Tuning an antibody Fv against an ATP synthase delta/epsilon domain

The starting design is an antibody Fv whose heavy-chain CDR-H3 lies against strands of its target, with light-chain loops alongside. The target is the ATP synthase F1 complex delta/epsilon subunit N-terminal domain-containing protein from Candidatus Kaiserbacteria bacterium. All structures and binding effects here are model predictions, and experiments might show something different.

Target sequence: MRCVISSPTNTDTYATLRSVILPTVRGTEQVLSGHAEYITRIDSGDVRLEAEDGTVEAVPVHNAICWVSAGEVRIIL

Starting design: VH: QVQLQQSAAELARPGASVKMSCKASGYTFTDYYIHWIKQRPGQGLEWIGYINPGNGETEYNQKFRDKTTLTADKSSSTAYMQLSSLTSEDSAVYYCARGRKLNLNRIYWGQGTLVTVSA VL: QAVVTQESALTTSPGETVTLTCRSSTGAVTESNYANWVQEKPDHLFTGLIGGDNSRIPGVPARFSGSLIGDKAALTITGAQTEDEAIYFCALRSGNHLVFGGGTKLTVL

Here is the predicted structure of the unmutated complex.
Amino acid sequence: MRCVISSPTNTDTYATLRSVILPTVRGTEQVLSGHAEYITRIDSGDVRLEAEDGTVEAVPVHNAICWVSAGEVRIIL
Amino acid sequence: QVQLQQSAAELARPGASVKMSCKASGYTFTDYYIHWIKQRPGQGLEWIGYINPGNGETEYNQKFRDKTTLTADKSSSTAYMQLSSLTSEDSAVYYCARGRKLNLNRIYWGQGTLVTVSA
Amino acid sequence: QAVVTQESALTTSPGETVTLTCRSSTGAVTESNYANWVQEKPDHLFTGLIGGDNSRIPGVPARFSGSLIGDKAALTITGAQTEDEAIYFCALRSGNHLVFGGGTKLTVL
């Protein structure tokens, strides 16, 4: 599964993730491969990116739109 | 623009400790990891470890775990590395670098701090 | 523990294309290793070139590109220039750790 974090000036791509944990306005959401398409929003919090080897990175995110589609998580800042 | 300003060169005796600083500017300090890297003269680069100033997470290369302590001060946007029990093997240039943990996009390097350990 | 291996030295000429490689002792270099590239110029001046997703760092000339070729990560300089004479390091992710290669001294004659 991939995660792409985009801002007006930058794009960061993460490949081969096991999961993405989103701190959405509706609560914490875990996205795995095969997750249904949906759109949500993050006010503020850490997106947790879990690699296949279990390594986790916390990426602080503010005022973002998240789009989950086709095995990809797009985070638009 | 992103800058990492490192503290001045250190001259120390064997057995002493030194603490060097890395002052960040031009970005939100808590949004990125600070990595530390060692370069001995005529040798390549060794990764020492990282700190996440936002949540306090640290990780160390096994070779440096008993040698180094990484800290950060959010209020001054400054990361620190302390080297203890100095030996001649610790004579090197030490760099801080800002980046992500999994990928190293947007990496920026400080200018380095020279440490000289002399009897 | 992974060992990252680079060519110790390469020589090229202005205008030529040169490719530097980066391999791991533990197996093929993949996208999950997030191979990244830095340049060292005289007086310990380190500049990031290529991020772990093969993106160029802002301000890096377009002649620098990163890729995976076979089992290795590669840095390609298309149309080398005399100012590209430097030492080039790759780093690979291994779990929470970074492992640097030994560096490649590029000479442009």
């Amino acid at each position: 599964m991939r995660c792409v974090i985009s801002s007006p000036t930058n794009t960061d791509t993460y490949a081969t993730l096991r999961s993405v944990i989103l701190p959405t306005v509706r609560g914490t959401e875990q996205v795995l491969s095969g997750h249904a398409e949906y759109i949500t929003r993050i006010d503020s919090g850490d997106v947790r990116l879990e690699a296949e080897d279990g390594t986790v990175e916390a990426v602080p995110v503010h005022n973002a739109i998240c789009w989950v589609s086709a095995g990809e998580v797009r985070i638009i800042l | 623009q992103v800058q990492l300003q490192q503290s001045a060169a250190e001259l120390a005796r064997p057995g002493a400790s030194v603490k060097m600083s890395c002052k960040a500017s031009g970005y939100t300090f808590t949004d990125y990891y600070i990595h530390w890297i060692k370069q001995r003269p005529g040798q390549g680069l060794e990764w020492i470890g990282y700190i996440n100033p936002g949540n306090g997470e640290t990780e160390y290369n096994q070779k440096f775990r008993d040698k180094t302590t990484l800290t950060a001060d959010k209020s001054s946007s400054t990361a620190y590395m302390q080297l203890s029990s100095l030996t001649s093997e610790d004579s090197a240039v030490y760099y801080c670098a800002r980046g992500r943990k999994l990928n190293l996009n947007r990496i920026y390097w400080g200018q380095g701090t020279l440490v000289t350990v002399s009897a | 523990q992974a060992v990252v291996t680079q060519e110790s030295a390469l020589t090229t000429s202005p205008g030529e294309t040169v490719t530097l490689t980066c391999r791991s002792s533990t197996g093929a270099v993949t996208e999950s290793n997030y191979a990244n590239w830095v340049q060292e110029k005289p007086d310990h001046l380190f500049t990031g070139l290529i991020g772990g997703d093969n993106s160029r760092i802002p301000g890096v000339p377009a002649r620098f590109s990163g890729s995976l070729i076979g089992d290795k990560a590669a840095l390609t300089i298309t149309g080398a220039q005399t100012e590209d004479e430097a030492i080039y390091f790759c780093a690979l992710r291994s779990g929470n750790h970074l492992v640097f290669g030994g560096g490649t001294k590029l000479t442009v004659l």

Numbering runs sequentially along each chain, and binder residues are marked heavy or light. Heavy K101 and L102 use their backbones to hydrogen-bond to target E57. Heavy L102, heavy N103 and light Y34 gather around target Y14, while heavy N105 and R106 engage target D12. Light R93 forms a salt bridge with target D53.

What does heavy R100N do, replacing a CDR-H3 arginine that rests against target E57?

Prediction: Predicted affinity falls. The asparagine hydrogen-bonds to target Y14 but leaves E57. A long, positive side chain probably suits this acidic neighborhood better.

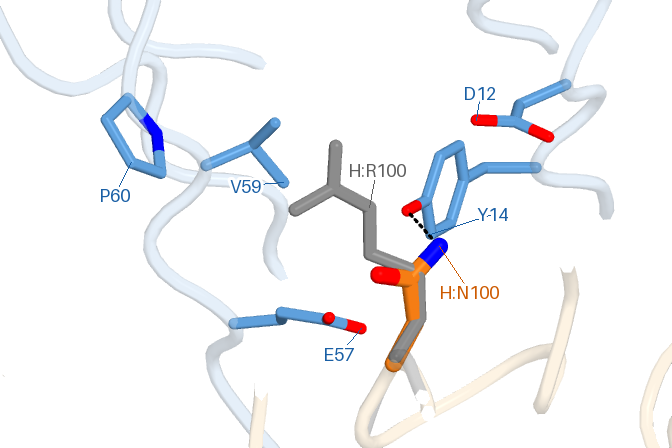
Heavy R100N is shown with the old side chain gray, the new one orange, and target residues including D12, Y14 and E57 blue. Dashes in these pictures mark polar contacts in a single prediction; some don't hold up in repeat predictions, and the text doesn't count them.

What if that arginine beside target E57 changes through heavy R100M, while heavy N52W replaces a CDR-H2 residue that grazes target A58?

Prediction: The mutant underperforms the start by a wide margin in silico. Methionine still lies against E57, and tryptophan only skims target A58 and P60. Lost charge or added bulk could be responsible.

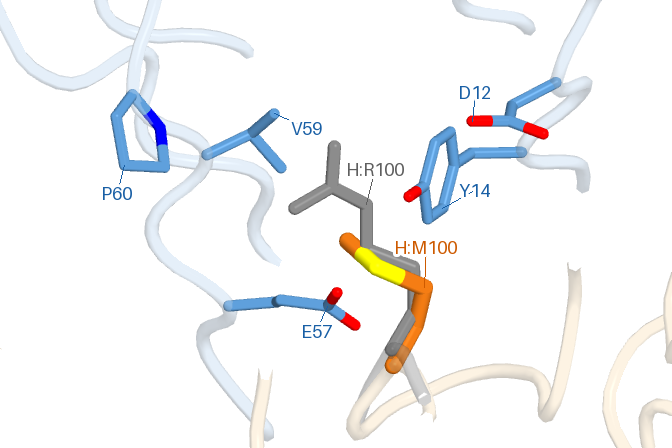
Heavy R100M is shown with target D12, Y14 and E57.

How does heavy R100L, also at target E57, fare with heavy N103Y, whose asparagine hydrogen-bonds to the target T13 backbone and touches Y14?

Prediction: Predicted affinity falls steeply. The complex cannot be modelled reliably, so there are no new contacts to explain the loss.

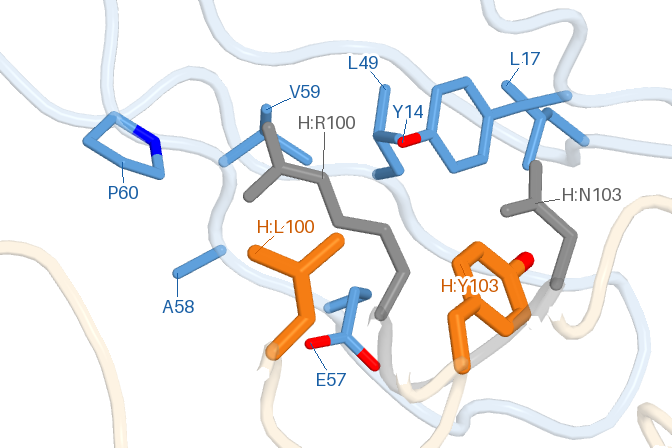
Heavy N103Y and R100L appear with target Y14, L17, L49 and E57.

What about heavy N52M and light N96S, where the asparagines just brush target A58 and T55, respectively?

Prediction: This mutant outperforms the start in silico, and both changes carry forward in the best design so far. Methionine finds no steady partner and serine only brushes T55, but heavy L102 gains contact with target L49. The loop may settle better, though neither change can be credited alone.

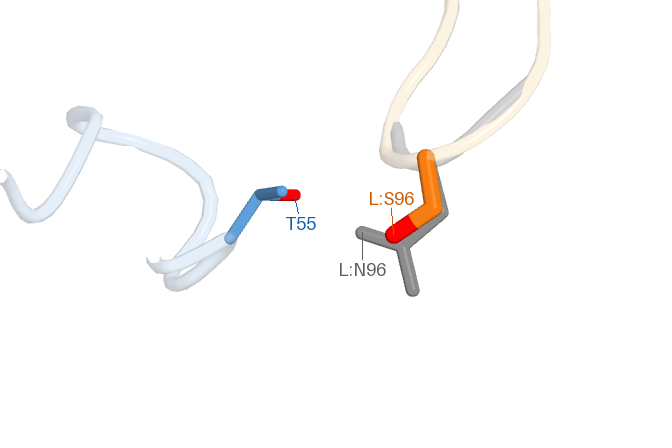
Light N96S is shown with target T55.

Heavy K101 hydrogen-bonds to the target V56 backbone besides engaging E57, and light R93 pairs with target D53. What follows from heavy K101R with light R93K?

Prediction: Predicted affinity falls below that of the best design so far. The salt bridge survives and both new residues reach target T55, but the V56 bond goes, as does the contact of heavy L102 with target L49. The losses apparently outweigh contacts gained elsewhere.

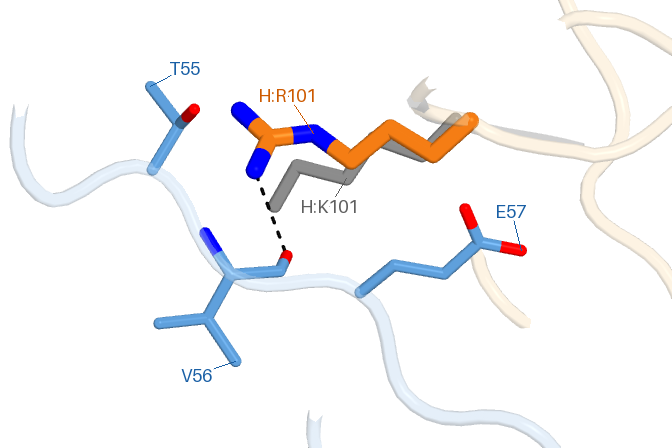
Heavy K101R appears with target T55, V56 and E57.

Suppose heavy K101Y replaces that lysine at target V56 and E57, while light Y34I replaces the ring that meets target Y14 and hydrogen-bonds to the A15 backbone?

Prediction: The pair underperforms badly in silico and has no dependable binding arrangement. Isoleucine lacks tyrosine's ring and hydroxyl, a plausible cost, but the heavy change may contribute too.

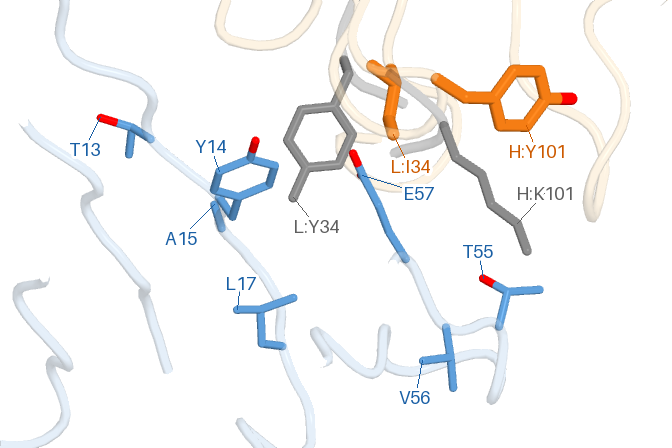
Heavy K101Y and light Y34I are shown with target Y14, A15, V56 and E57.

What happens when heavy R100N, at target E57, joins heavy N103L, at the hydrogen bond to the target T13 backbone?

Prediction: There is a fall in predicted affinity. Heavy N100 again bonds to target Y14. Leucine lies across target D12, T13 and Y14 without the backbone bond, and heavy L102 loses target L49 and T55. Since heavy R100N is unfavorable alone, leucine's share is unclear.

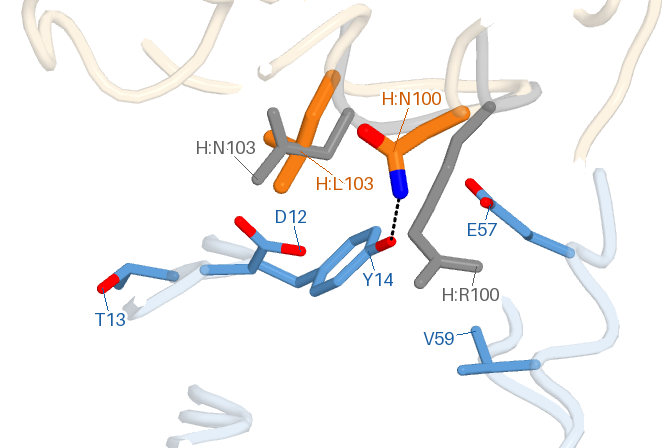
Heavy N103L and R100N appear with target D12, T13, Y14 and E57.

Heavy D31 sits against target P60, and light Y34 engages target Y14 and A15. How do the larger side chains of heavy D31Y and light Y34W fare?

Prediction: They underperform in silico. The new tyrosine keeps P60, but tryptophan only grazes A15, and heavy N105 loses its bond to target D12. The bigger light-chain ring probably fits poorly.

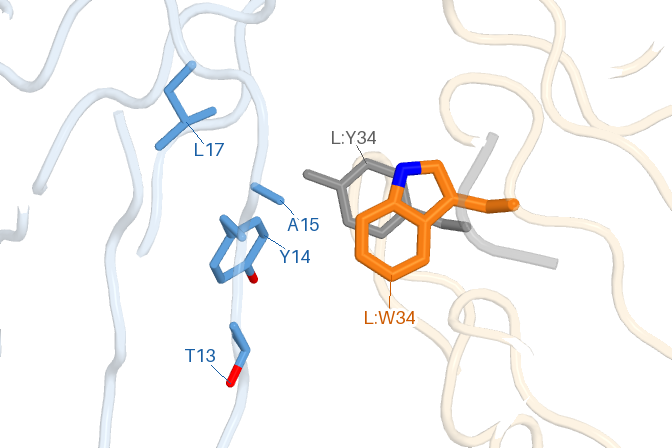
Light Y34W is shown with target T13, Y14, A15 and L17.

What of heavy N105H, whose asparagine hydrogen-bonds to target D12, with light S32E, whose serine hardly reaches target T16?

Prediction: Predicted affinity holds about level, and neither change is kept. Histidine rests on D12 and bonds to the target T11 backbone, while glutamate meets target T16 and E52. Gains and losses may cancel.

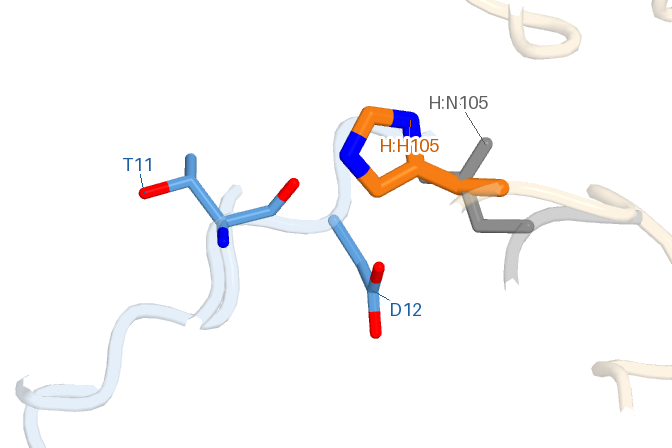
Heavy N105H appears with target T11 and D12.

How does heavy R100N, again removing the arginine at target E57, combine with light S96G, whose serine skims target T55?

Prediction: A large fall in predicted affinity follows. Asparagine bonds to target Y14 and the glycine backbone to target D53, while heavy L102 loses target L49. The new bonds do not explain the drop, though glycine's flexibility might add to the cost of losing arginine.

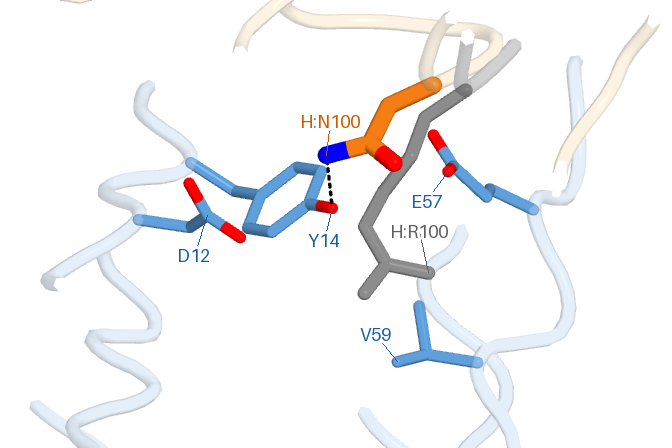
Heavy R100N is shown with target D12, Y14, E57 and V59.

Heavy N103 and light Y34 flank target Y14 and bond to the target backbone at T13 and A15. What do heavy N103E and light Y34T do?

Prediction: The mutant greatly underperforms in silico, and its placement on the target is uncertain. Adding negative charge near target D12 and removing the ring are both possible causes.

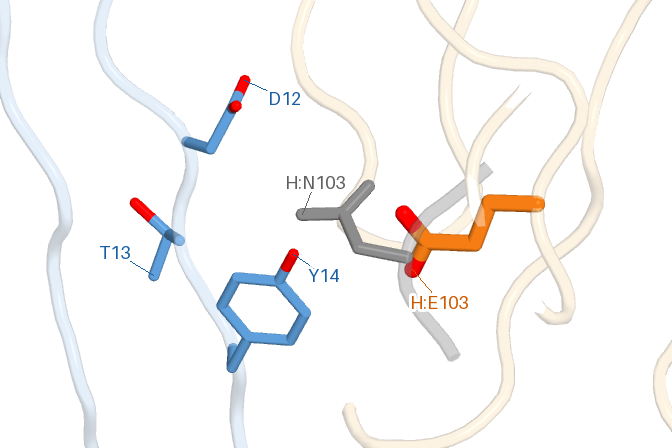
Heavy N103E, laid onto the earlier design's pose, appears with target D12, T13 and Y14.

What comes of heavy E57D, at a CDR-H2 position with no steady target contact, plus light S32V, at the serine just within reach of target T16?

Prediction: Predicted affinity rises, and both changes join the best design so far. Valine settles against T16, aspartate brushes target V56, and heavy M52 now meets target P60. Valine plausibly suits threonine's methyl group, but its effect is not isolated.

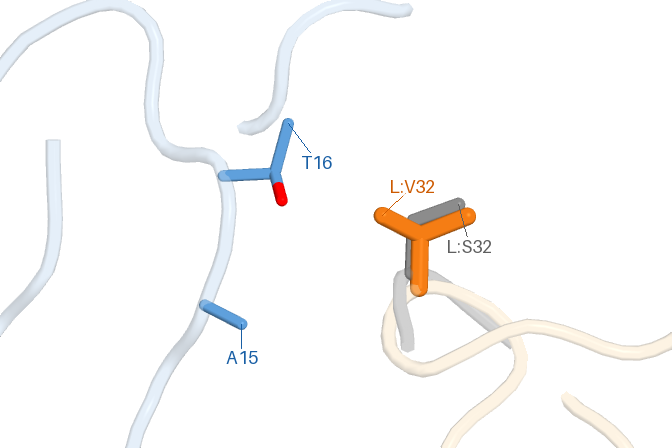
Light S32V is shown with target A15 and T16.

What if heavy K101V shortens the lysine along target V56 and E57, and light V32G removes the side chain against target T16?

Prediction: In silico, this underperforms the best design so far. Heavy V101 keeps its E57 contacts but loses V56, and glycine scarcely reaches T16. Reduced packing at either site could account for it.

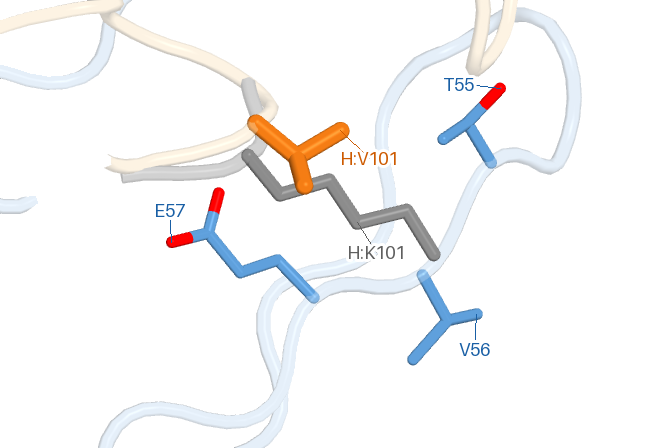
Heavy K101V appears with target T55, V56 and E57.

Heavy Y33 leans on target E57, while light Y34 holds target Y14 and A15. What is the effect of heavy Y33A with light Y34W?

Prediction: Predicted affinity falls sharply. Alanine makes no lasting contact, and tryptophan touches Y14 and E57 without the A15 bond. Heavy D31 and M52 also leave target P60, suggesting that the tyrosines help seat the wider interface.

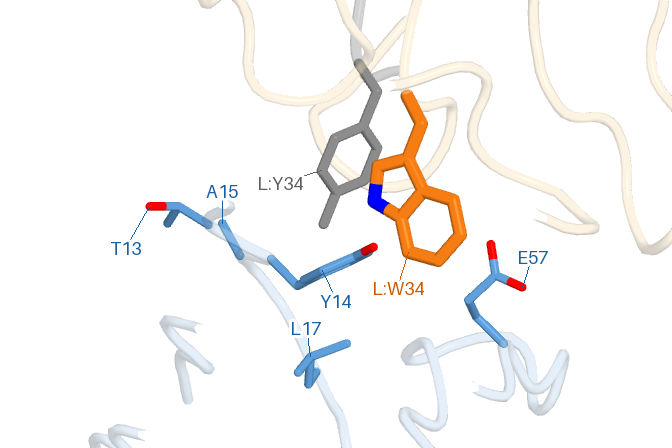
Light Y34W is shown with target Y14, A15 and E57.

In the best design so far, heavy R100 forms a salt bridge with target D12. Light D53 lies near that same negative charge, touching target T13 and bonding to its backbone. How does heavy R100K with light D53L fare?

Prediction: The combination underperforms in silico. Lysine rests on target E57 without the bridge, and leucine has no stable contact. Any relief from charge repulsion seems too small to repay the lost interactions.

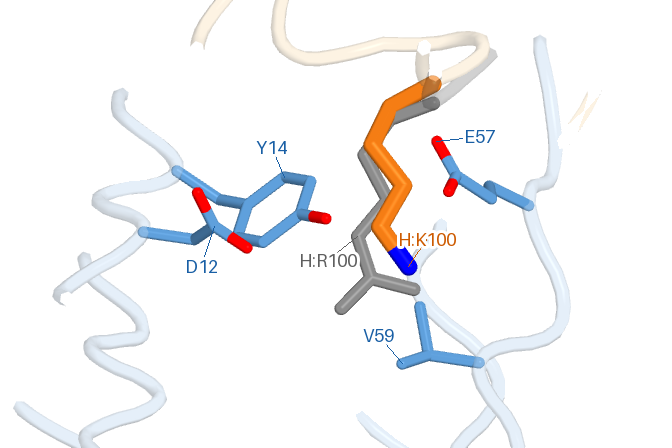
Heavy R100K appears with target D12, Y14, E57 and V59.

And if those same partners of target D12 and T13 become small and polar, through heavy R100S and light D53T?

Prediction: Predicted affinity falls a long way. Serine hydrogen-bonds to target E57, but the D12 bridge is gone and threonine fails to hold T13. The larger loss may reflect giving up both length and charge at heavy 100, though the light change differs too.

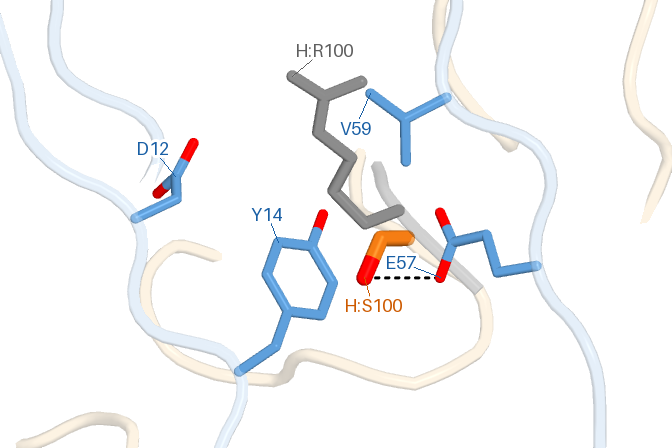
Heavy R100S is shown with target D12, Y14, E57 and V59.

What does heavy K101M do alone, replacing the lysine that lies along target V56 and E57 and hydrogen-bonds to the V56 backbone?

Prediction: It outperforms the best design so far in silico and is kept. Methionine gives up V56, lies against target T55 and E57, and retains the backbone bond to E57. Heavy D31 leaves target P60, and heavy Y33 gains a bond to the target A58 backbone, as it also does in the unfavorable mutants containing heavy K101R and K101V. The likelier advantage is a long, flexible side chain that packs without the cost of partly burying a charge.

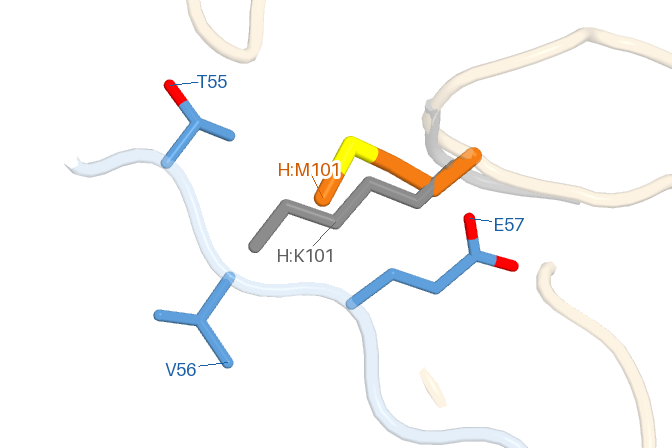
Heavy K101M appears with target T55, V56 and E57.

The best design overall carries heavy N52M, E57D and K101M with light S32V and N96S. Its predicted affinity is far above that of the start, and its interface is modelled with confidence.

Final design: VH: QVQLQQSAAELARPGASVKMSCKASGYTFTDYYIHWIKQRPGQGLEWIGYIMPGNGDTEYNQKFRDKTTLTADKSSSTAYMQLSSLTSEDSAVYYCARGRMLNLNRIYWGQGTLVTVSA VL: QAVVTQESALTTSPGETVTLTCRSSTGAVTEVNYANWVQEKPDHLFTGLIGGDNSRIPGVPARFSGSLIGDKAALTITGAQTEDEAIYFCALRSGSHLVFGGGTKLTVL

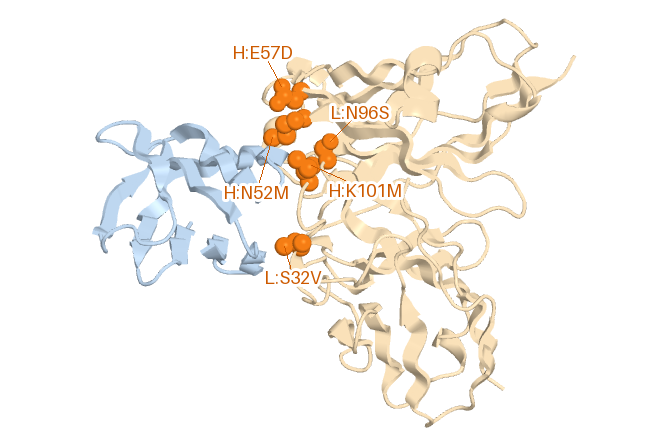
The whole final complex is shown with the target pale blue, the binder pale orange, and side chains that differ from the start as orange spheres.

What does this target want from a binder? The predictions favor a CDR-H3 whose backbone at heavy 101 and 102 bonds to target E57, with methionine and leucine covering the nearby strand surface. They favor arginine at heavy 100, joining heavy N105 and R106 around target D12. The favored design also keeps heavy N103, light Y34 and light D53 as hydrogen-bond partners for the target backbone around Y14, the ring of heavy Y33 on target E57, and light R93 opposite target D53. At the edges, methionine at heavy 52 with serine at light 96, and aspartate at heavy 57 with valine at light 32, are supported only as pairs.

The predictions argue against replacing heavy R100, even where the substitute gains a hydrogen bond. They also disfavor replacing heavy Y33, heavy N103, light Y34 or light D53, putting arginine, tyrosine or valine at heavy 101, and placing glycine at light 32 or 96, although that evidence comes from combined changes.